# Tuning a nanobody against Replication factor A protein 3

The target was Replication factor A protein 3 from Microbotryomycetes, possibly a single domain of it: MERPTPRVNSVGLSQMGAGKVVRVVGKVISLDGDYAVLELSDGGQVRVKLSRSANLADTYVEVIGKIDGEGSMSELSSCNMGASIDMPLLEKVTELWAQYPNIFPSENE

The starting nanobody (VHH) was: QVQLVESGGGLVQPGRSLRLSCAASGYNFSFLNMAWYRQAPGKQRELVASITSSGKTDYADSVKGRFTISRDNGKNTVYLQMNSLKPEDTAVYYCNVNPSRYWGQGTQVTVSS

Structure prediction before any mutation:
């Protein structure tokens, strides 16, 4: 049975340990060549250390990465998600993922 | 379950100071935006101060210059330093993980001579 990488918001990040692999969707609020800061669906933020292959160009992006533990994660892969996302809907989906682990199992289980 | 626990409230005279604390187990505060709200009897809950995970602060106009929000991520604690207290600051003060719906039980601040 395949277990998808869990999609988390900032509360989810705050409750997971370093070394865990997660998926986030967020609005790019700053972009330096080495780092991006994303605003997540619950309004919290994460600093993402970008790989050399990252090409973040859109307002909204998805990042799969490993939690580093100090407000940051390291990007393993990313994709551009366009100019707008329904973040309230995404937050509801993210809450359901966290509340029903027997329906939405994670690889960290 | 994640719980937020406020402390530091009390009865004080006008012009005095209090320092409120908010602690939580099960959170890594380095990822979180935090805020203080207050609610006086018969009034709506209002935002008092907020602090982002990067340390950017914002304040309600009624408390600017008197209150200071701060955070200590090593202790997973957020503080509200309240100086020059006035009777209109009387309220229950709540810590919140902004914008989530997680709230503490609140701590009462009463400013009265």
């Amino acid at each position: 049975m395949e277990r998808p990488t869990p999609r988390v918001n900032s509360v989810g990040l705050s409750q997971m340990g370093a070394g865990k692999v997660v998926r986030v969707v967020g609005k790019v609020i700053s972009l330096d060549g080495d780092y991006a800061v994303l605003e997540l669906s619950d309004g919290g933020q994460v600093r993402v250390k970008l790989s050399r292959s990252a090409n973040l160009a859109d307002t909204y992006v998805e990042v799969i990465g490993k939690i580093d533990g100090e407000g940051s994660m390291s990007e393993l892969s990313s994709c551009n998600m366009g100019a707008s996302i329904d973040m309230p809907l995404l937050e509801k989906v993210t809450e359901l993922w966290a509340q029903y682990p027997n329906i939405f199992p994670s690889e960290n289980e | 379950q994640v719980q937020l626990v406020e402390s530091g409230g009390g009865l004080v005279q006008p012009g005095r100071s209090l320092r409120l604390s908010c602690a939580a187990s099960g959170y890594n505060f380095s990822f979180l935006n935090m805020a203080w709200y207050r609610q006086a009897p018969g009034k709506q809950r209002e935002l008092v101060a907020s602090i982002t995970s990067s340390g950017k602060t914002d304040y309600a106009d009624s408390v600017k210059g008197r209150f200071t929000i701060s955070r200590d991520n090593g202790k997973n604690t957020v503080y509200l330093q309240m100086n020059s207290l006035k009777p209109e600051d009387t309220a229950v003060y709540y810590c919140n993980v902004n914008p989530s719906r997680y709230w503490g039980q609140g701590t009462q601040v009463t400013v009265s001579s």

The site on the target comprised a helical patch (Ser10, Val11, Leu13, Ser14, Gln15), strand residues (Val37, Gly43 to Arg47, Ile67, Ser72) and loop residues (Asp42, Asp68 to Gly71). Both chains are numbered sequentially, without an antibody numbering scheme.

All structures were computer models, and effects on binding were predicted from them rather than measured. Each variant was compared with the reference, the best design up to that point. The first reference was the starting nanobody, which could not be placed reliably on the target.

## 1. Y27F + S30T

These swaps removed the hydroxyl of binder Tyr27 and added a methyl to Ser30, two CDR1 residues with no established contacts. The variant ranked worse and was dropped. Its placement was also uncertain, leaving no structural explanation.

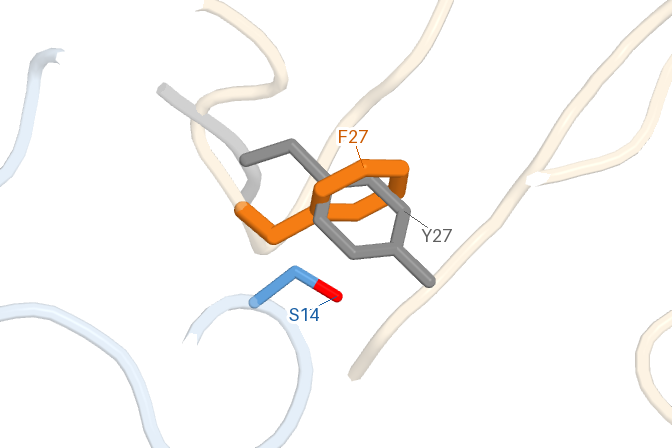
Y27F near target Ser14, with the old binder laid onto the new pose (old side chain gray, new one orange, target residues blue). Here and below, any dashes link polar atoms that lie close in one sampled model; the text follows the consensus of the predictions, so the two can differ.

## 2. L32Y

Binder Leu32 in CDR1, whose partners were unknown, became a larger, aromatic tyrosine. The swap was predicted to weaken binding, so leucine stayed. No dependable pose emerged to show why.

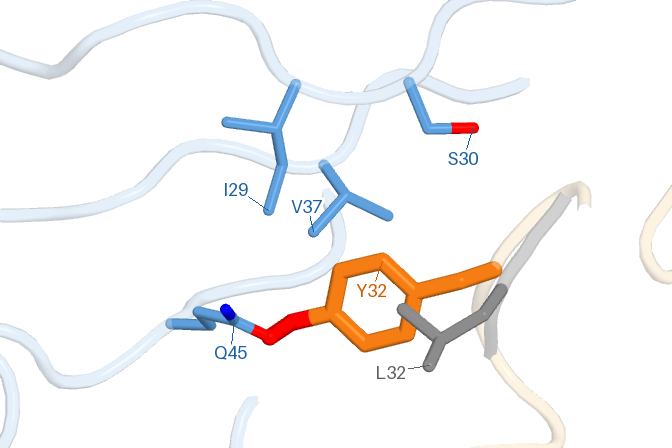
L32Y with target Ile29, Ser30, Val37 and Gln45, the old binder laid onto the new pose.

## 3. N98S

In CDR3, binder Asn98, likewise without assignable contacts, was shortened to serine. This ranked worse, and the starting design remained the reference. Neither model was settled enough to reveal what the amide had contributed.

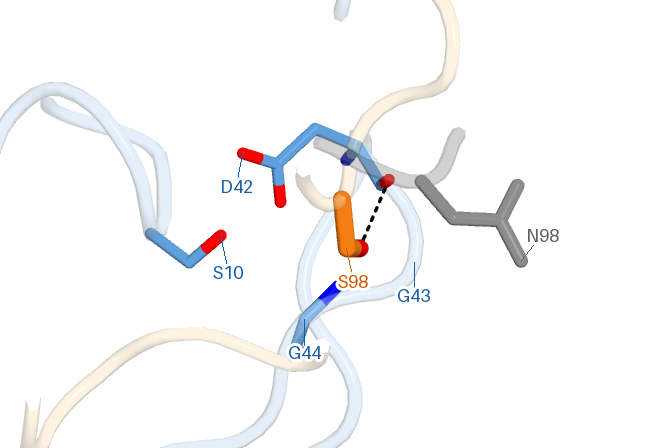
N98S beside target Ser10, Asp42, Gly43 and Gly44.

## 4. F31Y + P99K

Binder Phe31 in CDR1 gained a hydroxyl, and Pro99 in CDR3 became a flexible, positively charged lysine. Neither old residue had known partners. The pair ranked better and became the reference.

The nanobody now had a defined pose. Its Tyr31 nestled among target Leu13, Ser14, Val46, Ile67, Gly69, Gly71 and Ser72, and hydrogen-bonded to Asp68 and the backbones of Gly69, Glu70 and Ser72. Binder Lys99 made no consistent contact. Tyrosine plausibly suited a pocket with nonpolar walls for its ring and a polar loop for its hydroxyl, though removing proline might also have helped by reshaping CDR3.

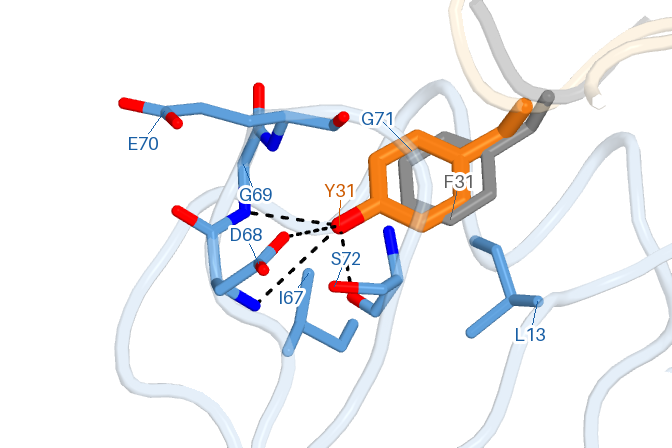
F31Y among target Leu13 and Ile67 through Ser72.

## 5. N28I + Y31F

Binder Asn28 had rested against target Ser14, sharing a backbone-to-backbone hydrogen bond with it, and had also bonded to the Gly69 backbone. It became isoleucine, while binder Tyr31, in the pocket, reverted to phenylalanine. Predicted binding weakened sharply, and the reference was kept.

The pose became uncertain again. Both swaps removed polar groups able to engage the target loop, a likely cost that could not be divided between them.

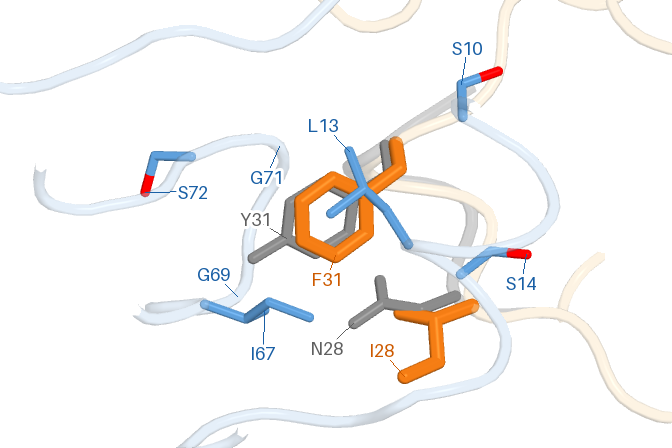
Y31F and N28I with target Ser10, Leu13, Ser14, Ile67, Gly69, Gly71 and Ser72.

## 6. G26Y + N28G

Tyrosine replaced binder Gly26, which had grazed target Ser14 and Gln15, and glycine replaced binder Asn28, the partner of target Ser14 and Gly69. The variant ranked far worse and was discarded.

It had no reliable placement. Glycine permits backbone angles that other residues disfavor, so moving it along CDR1 may have changed the loop's shape.

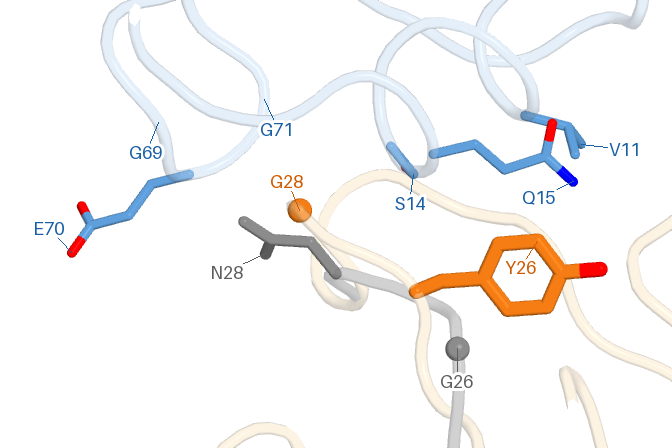
N28G and G26Y with target Val11, Ser14, Gln15 and Gly69 through Gly71.

## 7. Y31F + L32I

Binder Tyr31 lost the hydroxyl it had carried into the pocket, and Leu32, which had lain against target Ser10, Val11 and Ser14, became isoleucine. A large loss of binding was predicted, so neither swap was kept.

No clear pose remained. The missing hydroxyl was again a suspect, but isoleucine branches closer to the backbone than leucine and might also have fitted the helical patch poorly.

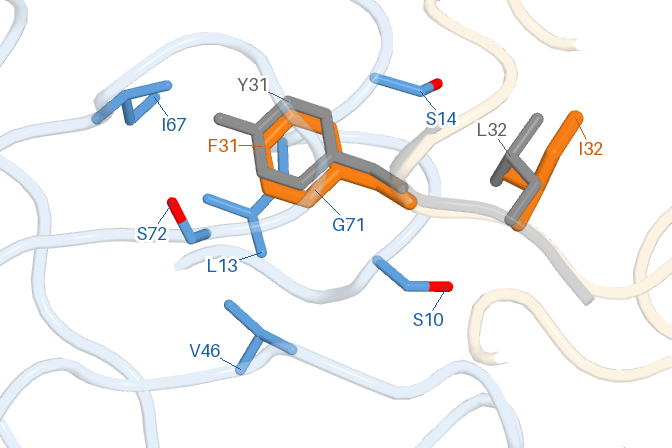
Y31F and L32I with target Ser10, Leu13, Ser14, Val46, Ile67, Gly71 and Ser72.

## 8. F29I

Binder Phe29, a CDR1 residue with no persistent target contact, became the smaller isoleucine. This swap was predicted to strengthen binding and was carried forward.

Ile29 had no regular partner on the target either, and binder Tyr27 lost its contact with target Gln15. The contacts therefore did not explain the gain. An effect on the internal packing of CDR1 was one possibility.

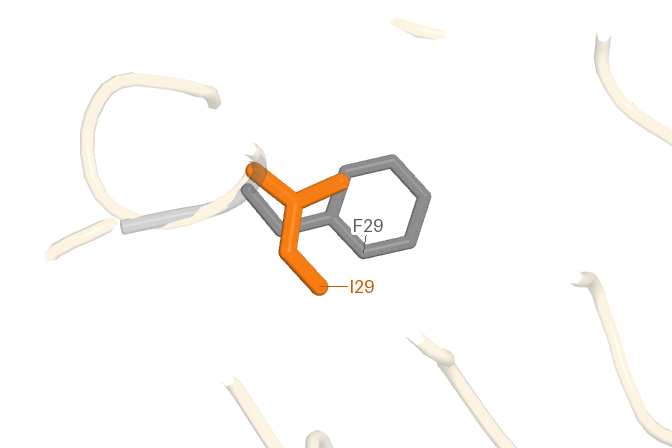
F29I, with no target residue close enough to be drawn.

## 9. G26H + S54Q + V97F + R101S

These swaps spanned all three CDRs. Binder Gly26 had brushed target Ser14 and Gln15, and binder Ser54 had only just reached target Gln45. Binder Val97 and Arg101 had made no lasting contact. The combination ranked better and became the reference.

Binder Gln54 now lay against target Val37 and Gln45, and binder Phe97 against target Val11. His26 remained marginal, and Ser101 had no steady partner. Elsewhere, binder Tyr27 gained contact with target Val11 and Gln15, while Tyr31 lost its hydrogen bond to target Asp68 and Leu32 its contact with target Ser10. The larger side chains at 54 and 97 probably helped by covering the two valines, but no swap was tested alone.

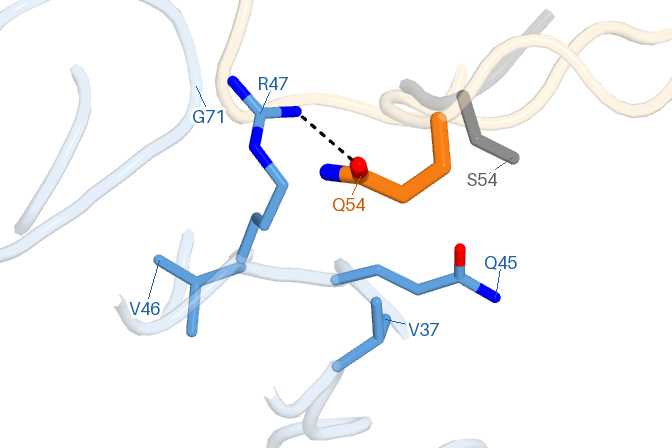
S54Q with target Val37, Gln45, Val46, Arg47 and Gly71.

## 10. Y31I

Isoleucine replaced binder Tyr31, which had filled the pocket and hydrogen-bonded to the backbones of target Gly69 and Ser72. The variant ranked far worse, so tyrosine stayed.

The nanobody could no longer be placed with confidence. This single swap isolated position 31 and suggested that hydrophobicity alone was insufficient there: isoleucine lacks tyrosine's reach, flat ring and hydroxyl.

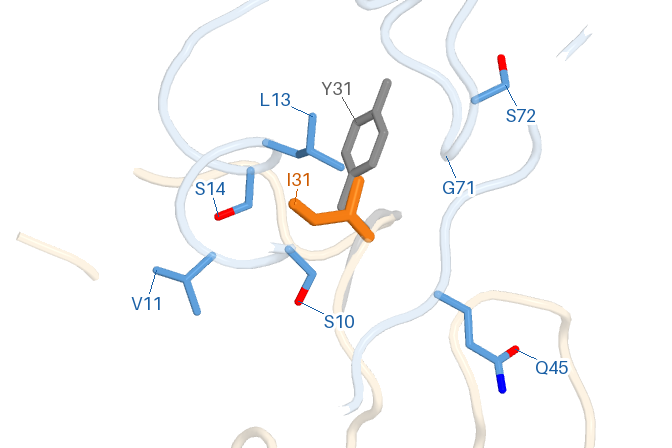
Y31I laid onto the earlier design's pose, with target Ser10, Val11, Leu13, Ser14, Gln45, Gly71 and Ser72.

## 11. L32Y + S53N

Binder Leu32, which had touched target Val11 and Ser14, became tyrosine. In CDR2, Ser53, which had hydrogen-bonded to the backbone of target Gln45, became asparagine. Together they were predicted to weaken binding greatly and were set aside.

The resulting pose was unreliable. Both side chains had grown at points already in contact, so crowding was plausible. L32Y had also ranked worse alone, although in the starting design.

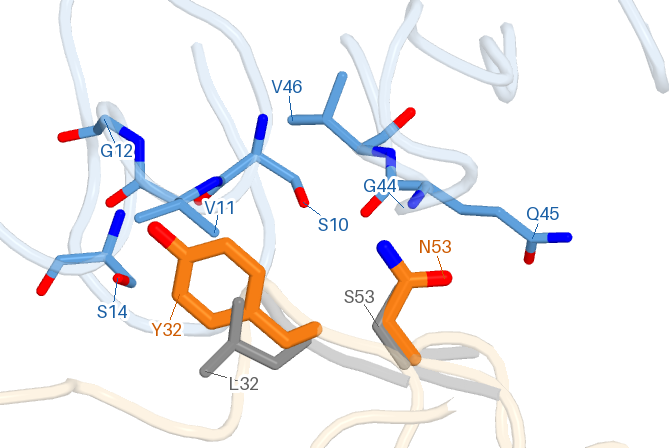
L32Y and S53N laid onto the earlier design's pose, with target Ser10 through Gly12, Ser14 and Gly44 through Val46.

## 12. N28R + S30L

Arginine replaced binder Asn28, the backbone partner of target Ser14. Leucine replaced binder Ser30, which had touched target Glu70 and hydrogen-bonded to the Gly71 backbone. The pair ranked far worse, leaving the reference unchanged.

Arg28 preserved the Ser14 contacts, while Leu30 touched Glu70 and Gly71 without the hydrogen bond. Binder Leu32 regained target Ser10, but Tyr31 lost its packing against target Gly69 and Ser72 and its bond to the Ser72 backbone. The added bulk may have shifted Tyr31 in its pocket.

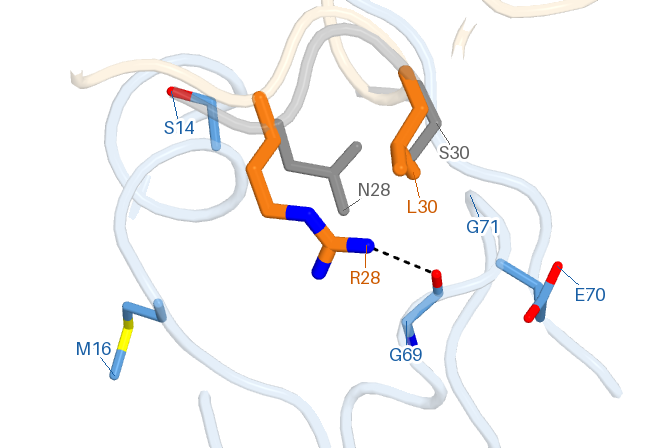
N28R and S30L with target Ser14, Met16 and Gly69 through Gly71.

## 13. S30D

Binder Ser30, in contact with target Glu70 and Gly71, became a negatively charged aspartate. Weaker binding was predicted, and serine was retained.

Asp30 still touched Glu70 and hydrogen-bonded to its backbone instead of Gly71's. This brought two negative charges close together, and their repulsion probably outweighed the new bond.

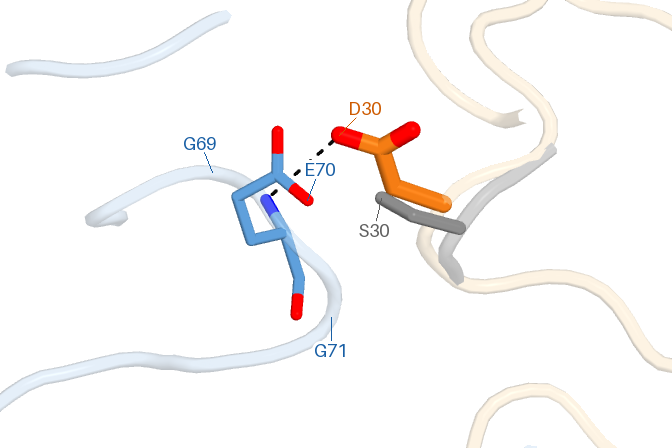
S30D beside target Gly69, Glu70 and Gly71.

## 14. Y31Q + N98Y

The binder's pocket residue Tyr31 became glutamine, and Asn98, which had hydrogen-bonded to target Ser10 and Asp42, became tyrosine. This variant ranked far worse and was not adopted.

It lacked a trustworthy pose. Glutamine can form hydrogen bonds but presumably could not fill the pocket as a ring did, and tyrosine may have been too large for the polar site at 98.

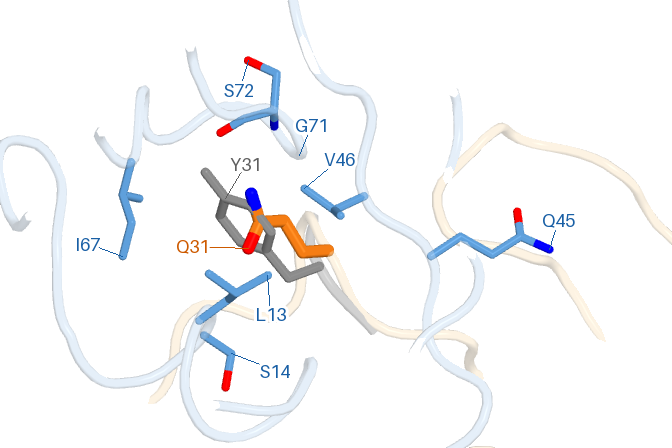
Y31Q laid onto the earlier design's pose, with target Leu13, Ser14, Gln45, Val46, Ile67, Gly71 and Ser72.

## 15. N28D + Y31L + L32G + F97Y

Binder Tyr31 in the pocket became leucine. Along the target helix, binder Asn28 (on Ser14) became aspartate, Leu32 (on Val11 and Ser14) glycine, and Phe97 (on Val11) tyrosine. Predicted binding fell steeply, and the reference stood.

With no dependable pose, the cause was unclear. Losing both the ring at 31 and the side chain at 32 could have removed much of the CDR1 packing.

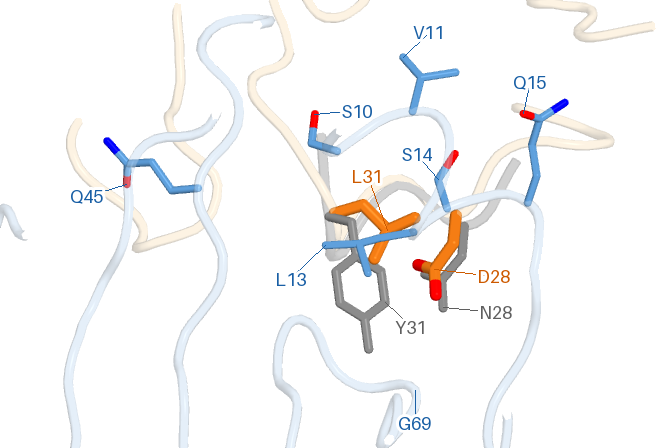
Y31L and N28D laid onto the earlier design's pose, with target Ser10, Val11, Leu13 through Gln15, Gln45 and Gly69.

## 16. Y27Q + Y31F + L32I + N98L

Binder Tyr27, which had covered target Val11, Ser14 and Gln15, became glutamine. Tyr31 in the pocket became phenylalanine, Leu32 against the helix became isoleucine, and Asn98, bonded to target Ser10 and Asp42, became leucine. The set ranked far worse and was rejected.

Its placement was unresolved. The loss of an aromatic face at 27 and of hydrogen-bonding groups at 31 and 98 may all have contributed.

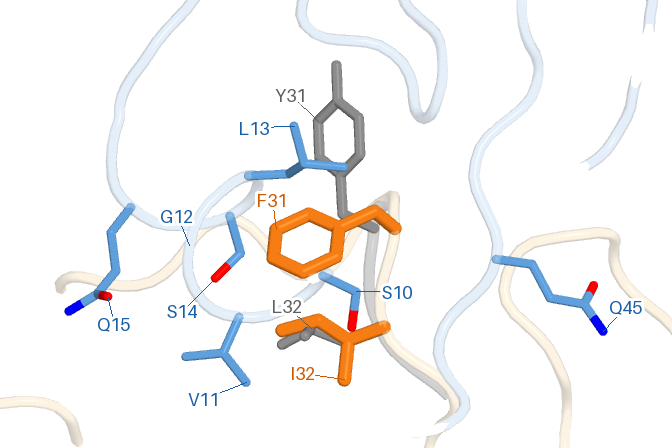
Y31F and L32I laid onto the earlier design's pose, with target Ser10 through Gln15 and Gln45.

## The final design and what the target favored

Variant 9 was the best design, carrying G26H + F29I + F31Y + S54Q + V97F + P99K + R101S: QVQLVESGGGLVQPGRSLRLSCAASHYNISYLNMAWYRQAPGKQRELVASITSQGKTDYADSVKGRFTISRDNGKNTVYLQMNSLKPEDTAVYYCNFNKSSYWGQGTQVTVSS

It ranked far better than the start, and its interface was predicted with moderate confidence.

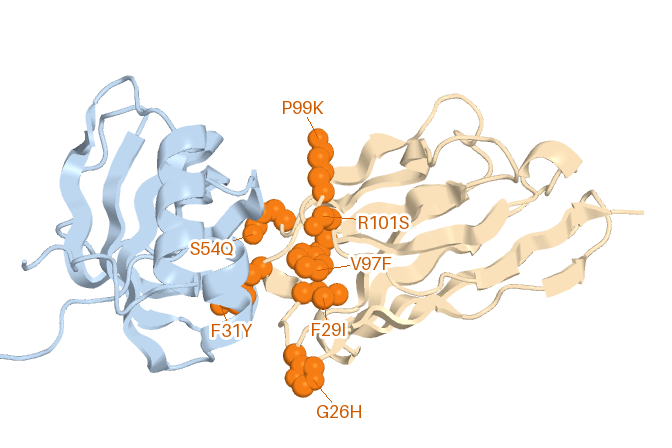
The final complex, with the target pale blue, the binder pale orange and side chains that differ from the start as orange spheres.

The predictions favored an interface centered on CDR1. Binder Tyr31 placed its ring against target Leu13, Val46 and Ile67 and hydrogen-bonded to the Gly69 and Ser72 backbones. Around it, the binder's aromatic Tyr27 and aliphatic Leu32 covered the helical patch, Asn28 paired with the backbone of target Ser14, and small, neutral Ser30 bonded to that of target Gly71. Isoleucine was preferred to phenylalanine at binder position 29, despite having no steady target contact.

The favored design also used compact polar side chains for hydrogen bonds: binder Asn33 to the backbone of target Gly43, Ser53 to that of target Gln45, and Asn98 to target Ser10 and Asp42. Further packing came from binder Thr52 and Gln54 on target Gln45, Gln54 on target Val37, and Phe97 on target Val11, though their individual worth was untested.

The predictions argued most strongly against replacing binder Tyr31: every variant that did so ranked far worse, although only Y31I was tested alone. They also disfavored a negative charge at 30 beside target Glu70, tyrosine at 32 and serine at 98. Replacing Asn28 or adding bulk at 30 or 53 looked unfavorable too, but that evidence came only from combined swaps.